# Reading a minibinder interface on a Microvirga DUF3303 protein

How does a small helical protein fit a surface that mixes oily rings with charged groups? Burying nonpolar atoms is generally favorable, but a polar group stripped of water needs a new partner. Our target, a DUF3303 domain-containing protein from Microvirga, poses this problem across a site made of strands, a loop and a helix. Every structure and every judgment about binding here comes from computation, not measurement.

Target sequence: MAYLVRWQLVGRSGRPLDSGCIRECFPHYGDAVTAISDFLHPYPEVCRCGDEGYWQARRSAEADLVVWVWVEWLDGPAGLEEAFAASFA

The starting minibinder, 93 residues long: MMTIKELLREQILKLASMNDEEVEKQFLKIALVMKGFGGVQMVQKFVEVVEEMAKSEDPKEREAARKAAEAADEFPLTELFFLSDEEIERLIQ

The predicted pose of the binder on its target:
Amino acid sequence: MAYLVRWQLVGRSGRPLDSGCIRECFPHYGDAVTAISDFLHPYPEVCRCGDEGYWQARRSAEADLVVWVWVEWLDGPAGLEEAFAASFA
Amino acid sequence: MMTIKELLREQILKLASMNDEEVEKQFLKIALVMKGFGGVQMVQKFVEVVEEMAKSEDPKEREAARKAAEAADEFPLTELFFLSDEEIERLIQ
């Protein structure tokens, strides 16, 4: 099983300004999380968003630019559209 | 089965018939759902849908897109996503 770590630099609206990949393949999820922690180490404001396994970081509370970093896996969960629709019910 | 973009379009279209207070609450609800489903990838889809609706031949879609853009300017998604789910829920109430 392989995991990818991607990042985006976004403006206030969430419009991407830059994007990249930390590494294409991690054999274990924990390795990907460690890489994210190392990548975000320079940022004073970091939070993990929900249980979805993505992180956001910024240089200060007033900064307009935000970095989003997340793990992608090749065998992602099925049924996402149905769960998403149900959330608006 | 509807795609994520089609689901977002349906929820955004509701804004066209809403007053300002209703628009803010509906936008915050959409933001909360996007936050719960991966945030960053959903925001990309959201931006794409709003841009498509802004160019629509249907004036209702154009109006909904205008309201969504105004709400996103007032409540930037990158700032909302630093709030907890409970904090966003309180804004909706």

We follow a ranked series of variants. Each trial mutates the best design so far, called the reference, and is compared with it. The starting design is the first reference.

## The target's loop and strands

Trial 1 combines V47W in binder helix 3 with F82Q in helix 5, and the calculation strongly favors it. The starting design cannot be placed on the target with any confidence, whereas this variant can. Binder Trp47 lies along the target loop from Ser13 to Pro16 and hydrogen-bonds to the backbone of Ser13, while binder Gln82 rests against target Gln56. An indole offers a broad face and a hydrogen-bond donor, both of which valine lacks, so it plausibly suits this loop. The trial cannot divide the credit, however. Both mutations enter the reference.

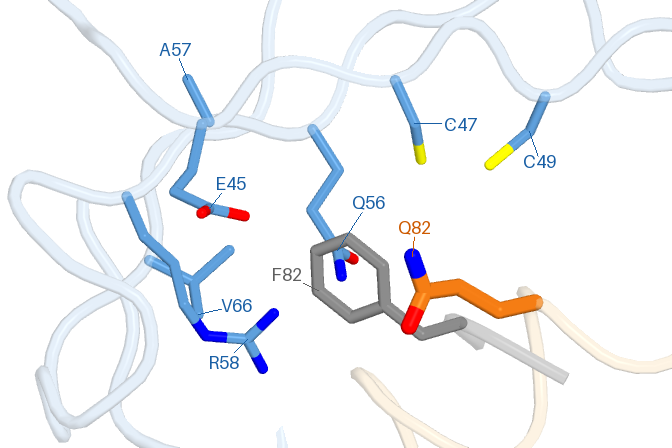
F82Q, with the old side chain in gray, the new one in orange, and target residues including Cys47, Gln56 and Arg58 in blue. Here and below, any dashes link polar atoms that lie close in one sampled model; the text follows the consensus of the predictions, so the two can differ.

Trial 2 makes F37L in helix 2 along with Q82S, and is disfavored. Binder Leu37 meets the same target helix residues as the phenylalanine, Leu80, Ala83 and Phe84, and binder Ser82 hydrogen-bonds to target Gln56. Contacts along binder helix 1 shift, and binder Phe81 leaves target Trp68. The smaller side chains may fill the interface less well even while keeping their partners. Neither is retained.

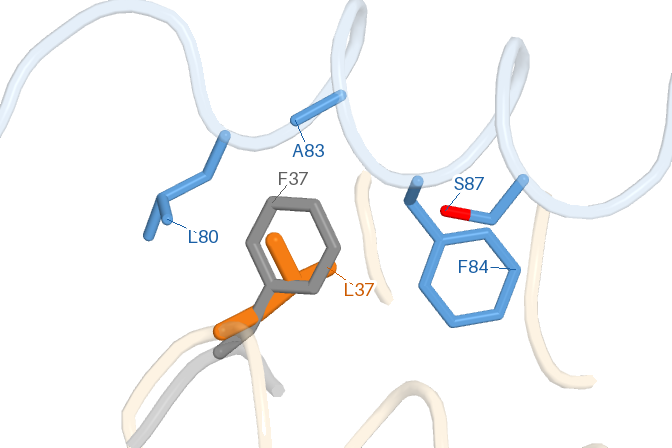
F37L beside target Leu80, Ala83, Phe84 and Ser87.

## Charged and polar contacts

Trial 3, E51R in helix 3 with E79F in helix 5, is less likely to bind, by the model. In the reference, binder Glu51 forms a salt bridge with target Arg15, and binder Glu79 with target Arg12. The new Arg51 only grazes target Pro16, and Phe79 finds no lasting partner. Binder Asp73 takes over the pairing with Arg15, apparently without making up the loss. Removing acids beside an arginine-bearing loop is a plausible cost, though it need not fall equally on both positions. The reference stands.

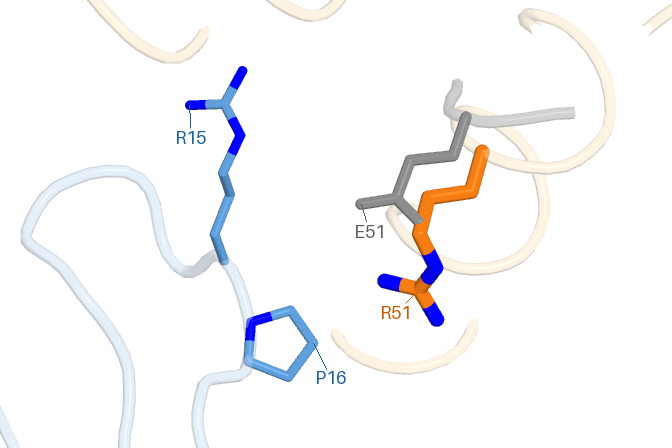
E51R with target Arg15 and Pro16.

Trial 4 is the single mutation Q41D in helix 3, which the calculation disfavors. Binder Gln41 lies against target Trp70, but aspartate holds no consistent contact. A new hydrogen bond from binder Gln44 to target Gln8 does not compensate. Aspartate is short, charged and strongly hydrated, probably a poor combination beside an aromatic ring. Glutamine stays.

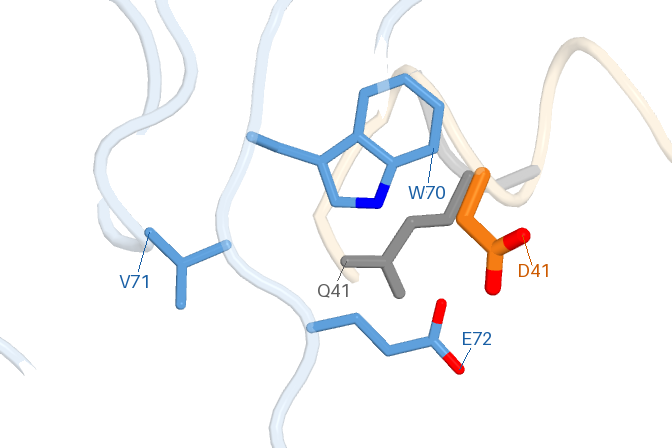
Q41D near target Trp70, Val71 and Glu72.

Trial 5 places E79D and Q82Y in helix 5, and predicted binding becomes less likely. Binder Asp79 pairs with target Arg58, whereas the glutamate pairs with target Arg12. Binder Tyr82 keeps the contact with target Gln56 and adds target Cys47. Conserving a charge, then, does not guarantee the same partner. The shorter acid may fail to reach the loop, or the bulky tyrosine may fit poorly. Both are dropped.

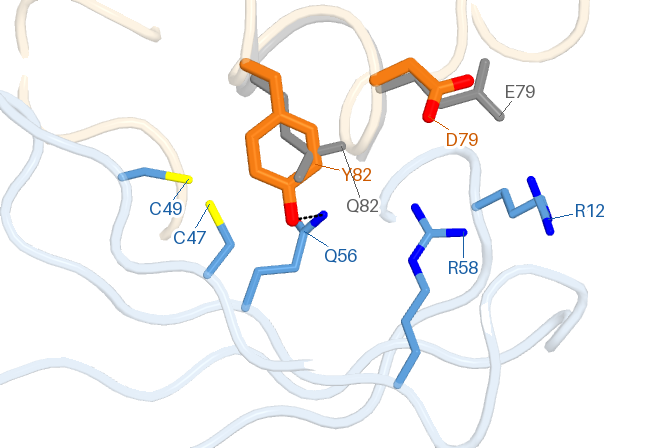
Q82Y and E79D among target Arg12, Cys47, Cys49, Gln56 and Arg58.

Trial 6 pairs K35H in helix 2 with M42F in helix 3, and the model has no clear preference. Binder Lys35 forms a salt bridge with target Glu52, while histidine merely brushes target Tyr54. Binder Phe42 keeps the methionine's contact with target Phe84 and also reaches target Leu80. Elsewhere, binder Lys29 engages target Phe88, and binder Gln44 hydrogen-bonds to target Gln8. Gains and losses may cancel, or each may be small. The reference is unchanged.

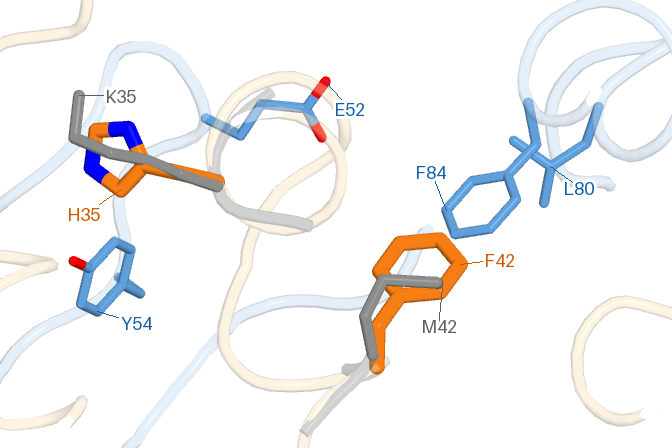
M42F and K35H with target Glu52, Tyr54, Leu80 and Phe84.

## Packing against loop, helix and sheet

Trial 7 introduces K35L and W47N, and is strongly disfavored. The model no longer settles on a reliable placement for the binder. Leucine cannot form the salt bridge to target Glu52, and asparagine has little surface with which to cover the target loop. Since trial 6 gives up that same bridge at no net cost, loss of the tryptophan is the likelier cause, although it is not tested alone. Neither mutation is kept.

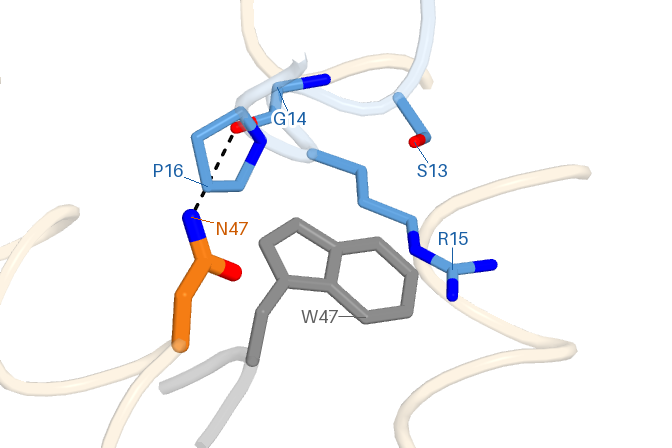
W47N beside target Ser13, Gly14, Arg15 and Pro16.

Trial 8 brings I4A in helix 1 together with P76S in a binder loop, making binding less likely in the model. Binder Ile4 touches target Glu81 and Phe84, but alanine reaches only Glu81. Binder Ser76 stays against target Arg12, as the proline does. Binder Ala72 and Asp73 gain contacts with the target loop, yet binder Glu79 loses its bridge to Arg12 and binder Phe81 parts from target Trp68. Thinner nonpolar packing or a looser binder loop could each be responsible. We keep the reference.

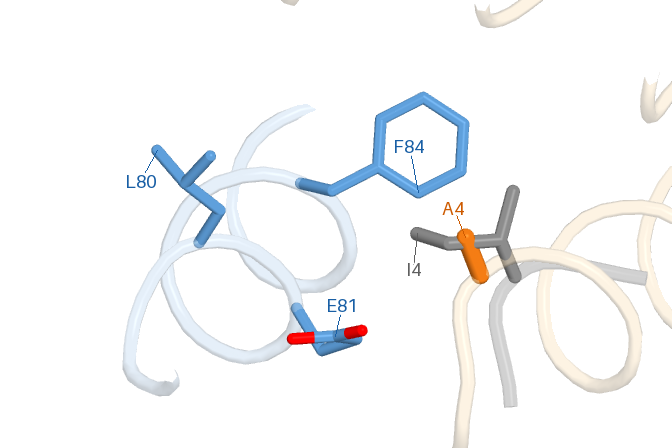
I4A with target Leu80, Glu81 and Phe84.

Trial 9, M1S at the binder's amino terminus and V40P in helix 3, is favored by a wide margin in the calculation. Binder Ser1 gives up the methionine's contacts with target Glu81 and Glu82. Binder Pro40 sits against the same target rings as valine does: Tyr54, Trp68 and Trp70. Meanwhile binder Gln44 meets target Gln8, and binder Leu77 forms a main-chain hydrogen bond with target Arg12.

Proline restricts the backbone and often stacks well on aromatic faces, so it may seat this helix better. The contacts alone do not explain so large a gain, and M1S may contribute. Both mutations pass into the new reference.

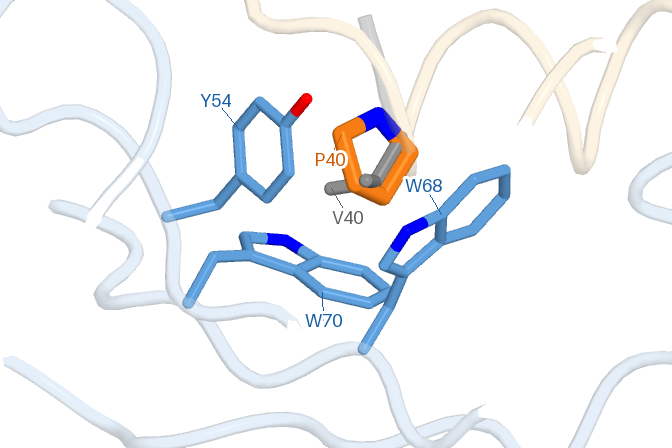
V40P beside target Tyr54, Trp68 and Trp70.

Trial 10 makes L8I in helix 1, leaving the prediction essentially level. Either isomer touches target Phe84, which suggests that this contact is insensitive to where the side chain branches. The reference retains leucine.

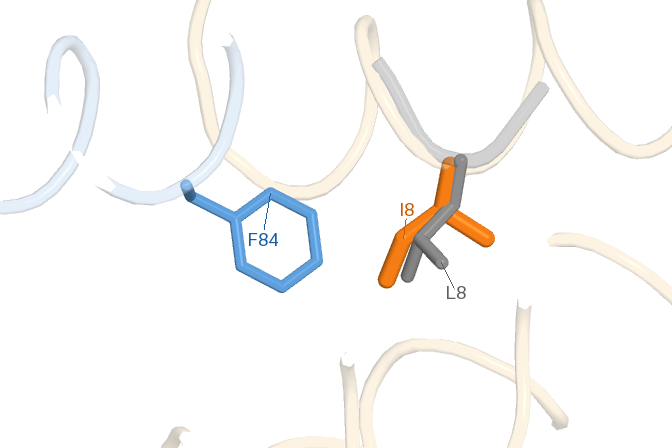
L8I next to target Phe84.

Trial 11 is V43A in helix 3, and the calculation favors it. Binder Val43 touches target Gly14 and Trp68, whereas alanine touches only Trp68. Binder Gln41 now reaches target Glu72, although binder Leu77 loses its hydrogen bond to target Arg12 and binder Phe81 no longer leans on target Tyr54. Here the gain belongs to a single mutation. A smaller side chain may let the helix settle more comfortably between loop and sheet, a reminder that fit is more than a tally of neighbors. Ala43 joins the reference.

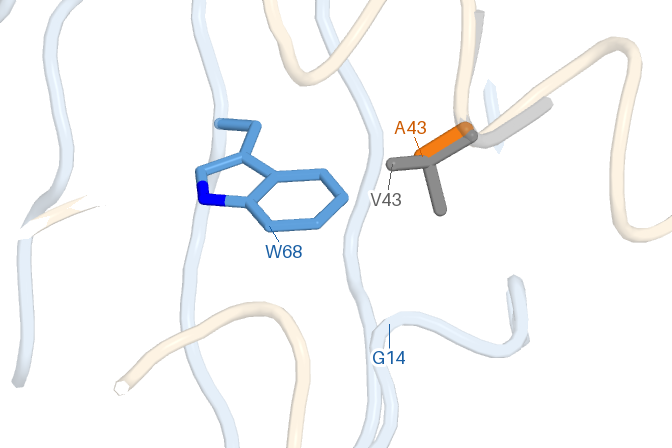
V43A with target Gly14 and Trp68.

## Around the aromatic side chains

With Q41N, trial 12 is about as likely to bind as the reference, by the model. Binder Asn41 keeps the contact with target Trp70 and loses the one with target Glu72. Compare trial 4: asparagine and aspartate are similar in size, so charge looks a better explanation of that result than length, though the references differ. Gln41 remains.

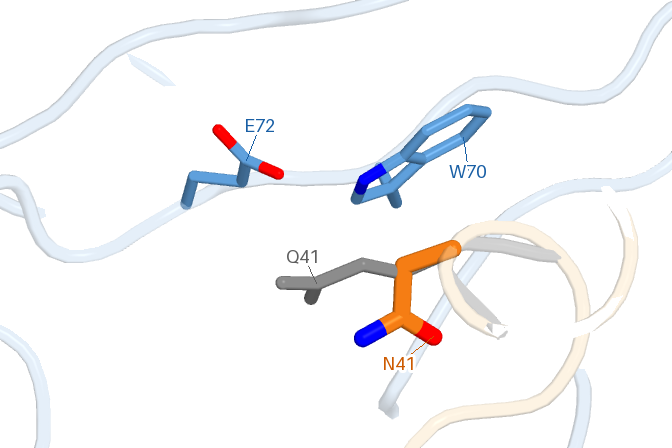
Q41N near target Trp70 and Glu72.

Trial 13 joins W47F to Q82E and is disfavored. Binder Phe47 still covers the target loop, but cannot make the hydrogen bond that Trp47 now forms with the backbone of target Gly14. Binder Gln82 only skims the target strands, whereas Glu82 hydrogen-bonds to target Gln56 and forms a salt bridge with target Arg58. Among other shifts, binder Ile30 leaves target Phe88. The missing indole may matter, or the new polar contacts may not repay the cost of dehydrating an acid. Neither mutation goes forward.

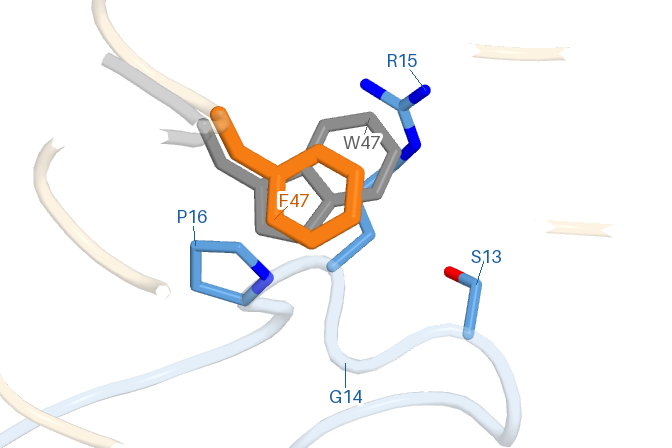
W47F alongside target Ser13, Gly14, Arg15 and Pro16.

Trial 14 carries I30V in helix 2 and P40F, and the model finds binding far less likely. The immediate partners persist: binder Val30 touches target Phe88, and binder Phe40 touches target Tyr54, Trp68 and Trp70. The losses appear nearby, where binder Gln41 leaves target Trp70 and Glu72, and binder Gln44 leaves target Gln8. This pattern suggests that the large ring props helix 3 away from the sheet, although a cost from I30V cannot be excluded. The reference holds.

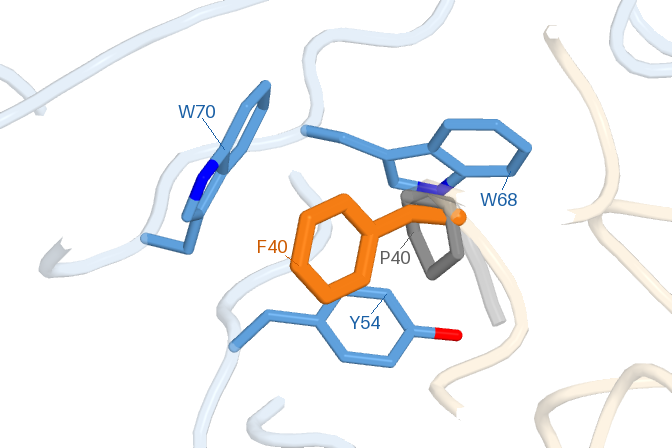
P40F among target Tyr54, Trp68 and Trp70.

Trial 15, L7Q in helix 1 with E51K, is neither favored nor disfavored. Binder Gln7 preserves the leucine's contacts with target Phe84 and Ala85 and adds hydrogen bonds to the backbone of target Glu81 and Ala85. Binder Lys51 has no stable partner, so the bridge to target Arg15 is gone. Either that bridge is dispensable or the glutamine offsets its loss; the first reading would point to position 79 as the larger problem in trial 3. The pair is not adopted.

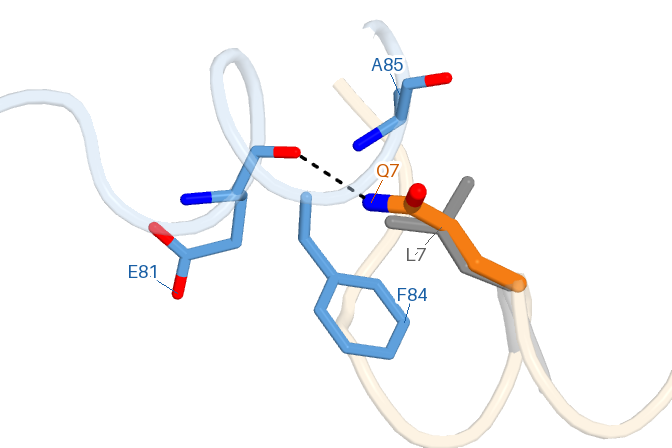
L7Q with target Glu81, Phe84 and Ala85.

Trial 16 combines F37V with L77Y in helix 5, and the calculation heavily disfavors it. Binder Val37 keeps target Leu80 and Phe84 but no longer reaches Ala83. Binder Tyr77 presses against target Ser13 and Trp68, which leucine only brushes. At the same time, binder Trp47 loses its packing and hydrogen bond with target Gly14, and binder Gln41 loses target Glu72. Valine may underfill one patch while tyrosine crowds another, but their effects cannot be separated. Both are discarded.

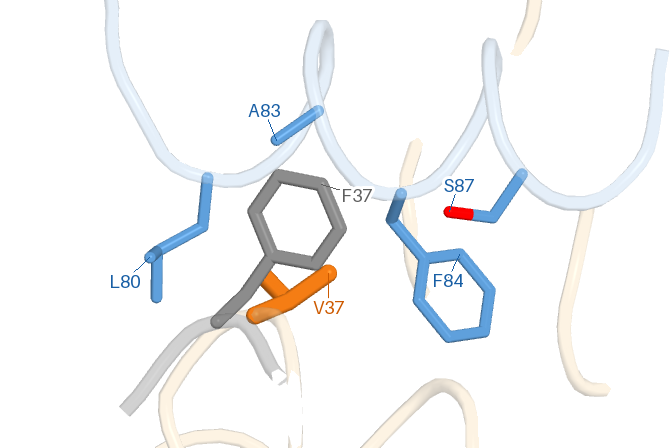
F37V beside target Leu80, Ala83, Phe84 and Ser87.

## The interface as a whole

The best design overall comes from trial 11. It carries M1S, V40P, V43A, V47W and F82Q, has a confidently predicted interface, and is strongly favored over the start.

Its sequence: SMTIKELLREQILKLASMNDEEVEKQFLKIALVMKGFGGPQMAQKFWEVVEEMAKSEDPKEREAARKAAEAADEFPLTELFQLSDEEIERLIQ

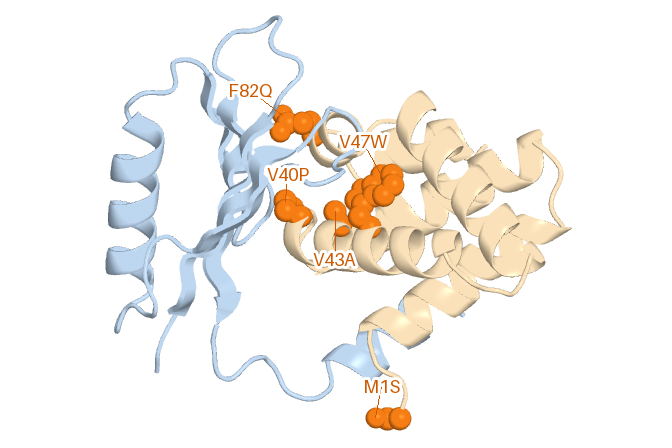
The final complex, with the target in pale blue, the binder in pale orange, and side chains that differ from the start as orange spheres.

What does this target want from a binder? At its loop, the predictions favor tryptophan at binder position 47, providing a broad ring and a hydrogen bond to the backbone. They also favor glutamate at 79, paired with target Arg12, while binder Thr78 hydrogen-bonds to that arginine's backbone. The acid at binder position 51 appears more negotiable.

Over the target's aromatic strands, the favored binder residues are compact: proline at 40 and alanine at 43, with a neutral amide at 41 against target Trp70. At the target helix, the modelled binder surrounds Phe84 and Phe88 with mostly nonpolar side chains, including its own Ile4, Ile30, Val33 and Phe37. Binder positions 7, 8 and 42 seem to allow some variety.

The predictions argue directly against aspartate at binder position 41. Less certainly, because these mutations come in pairs, they argue against smaller side chains at 4, 37 and 47, large rings at 40 and 77, and replacing the binder's Glu79 or Gln82.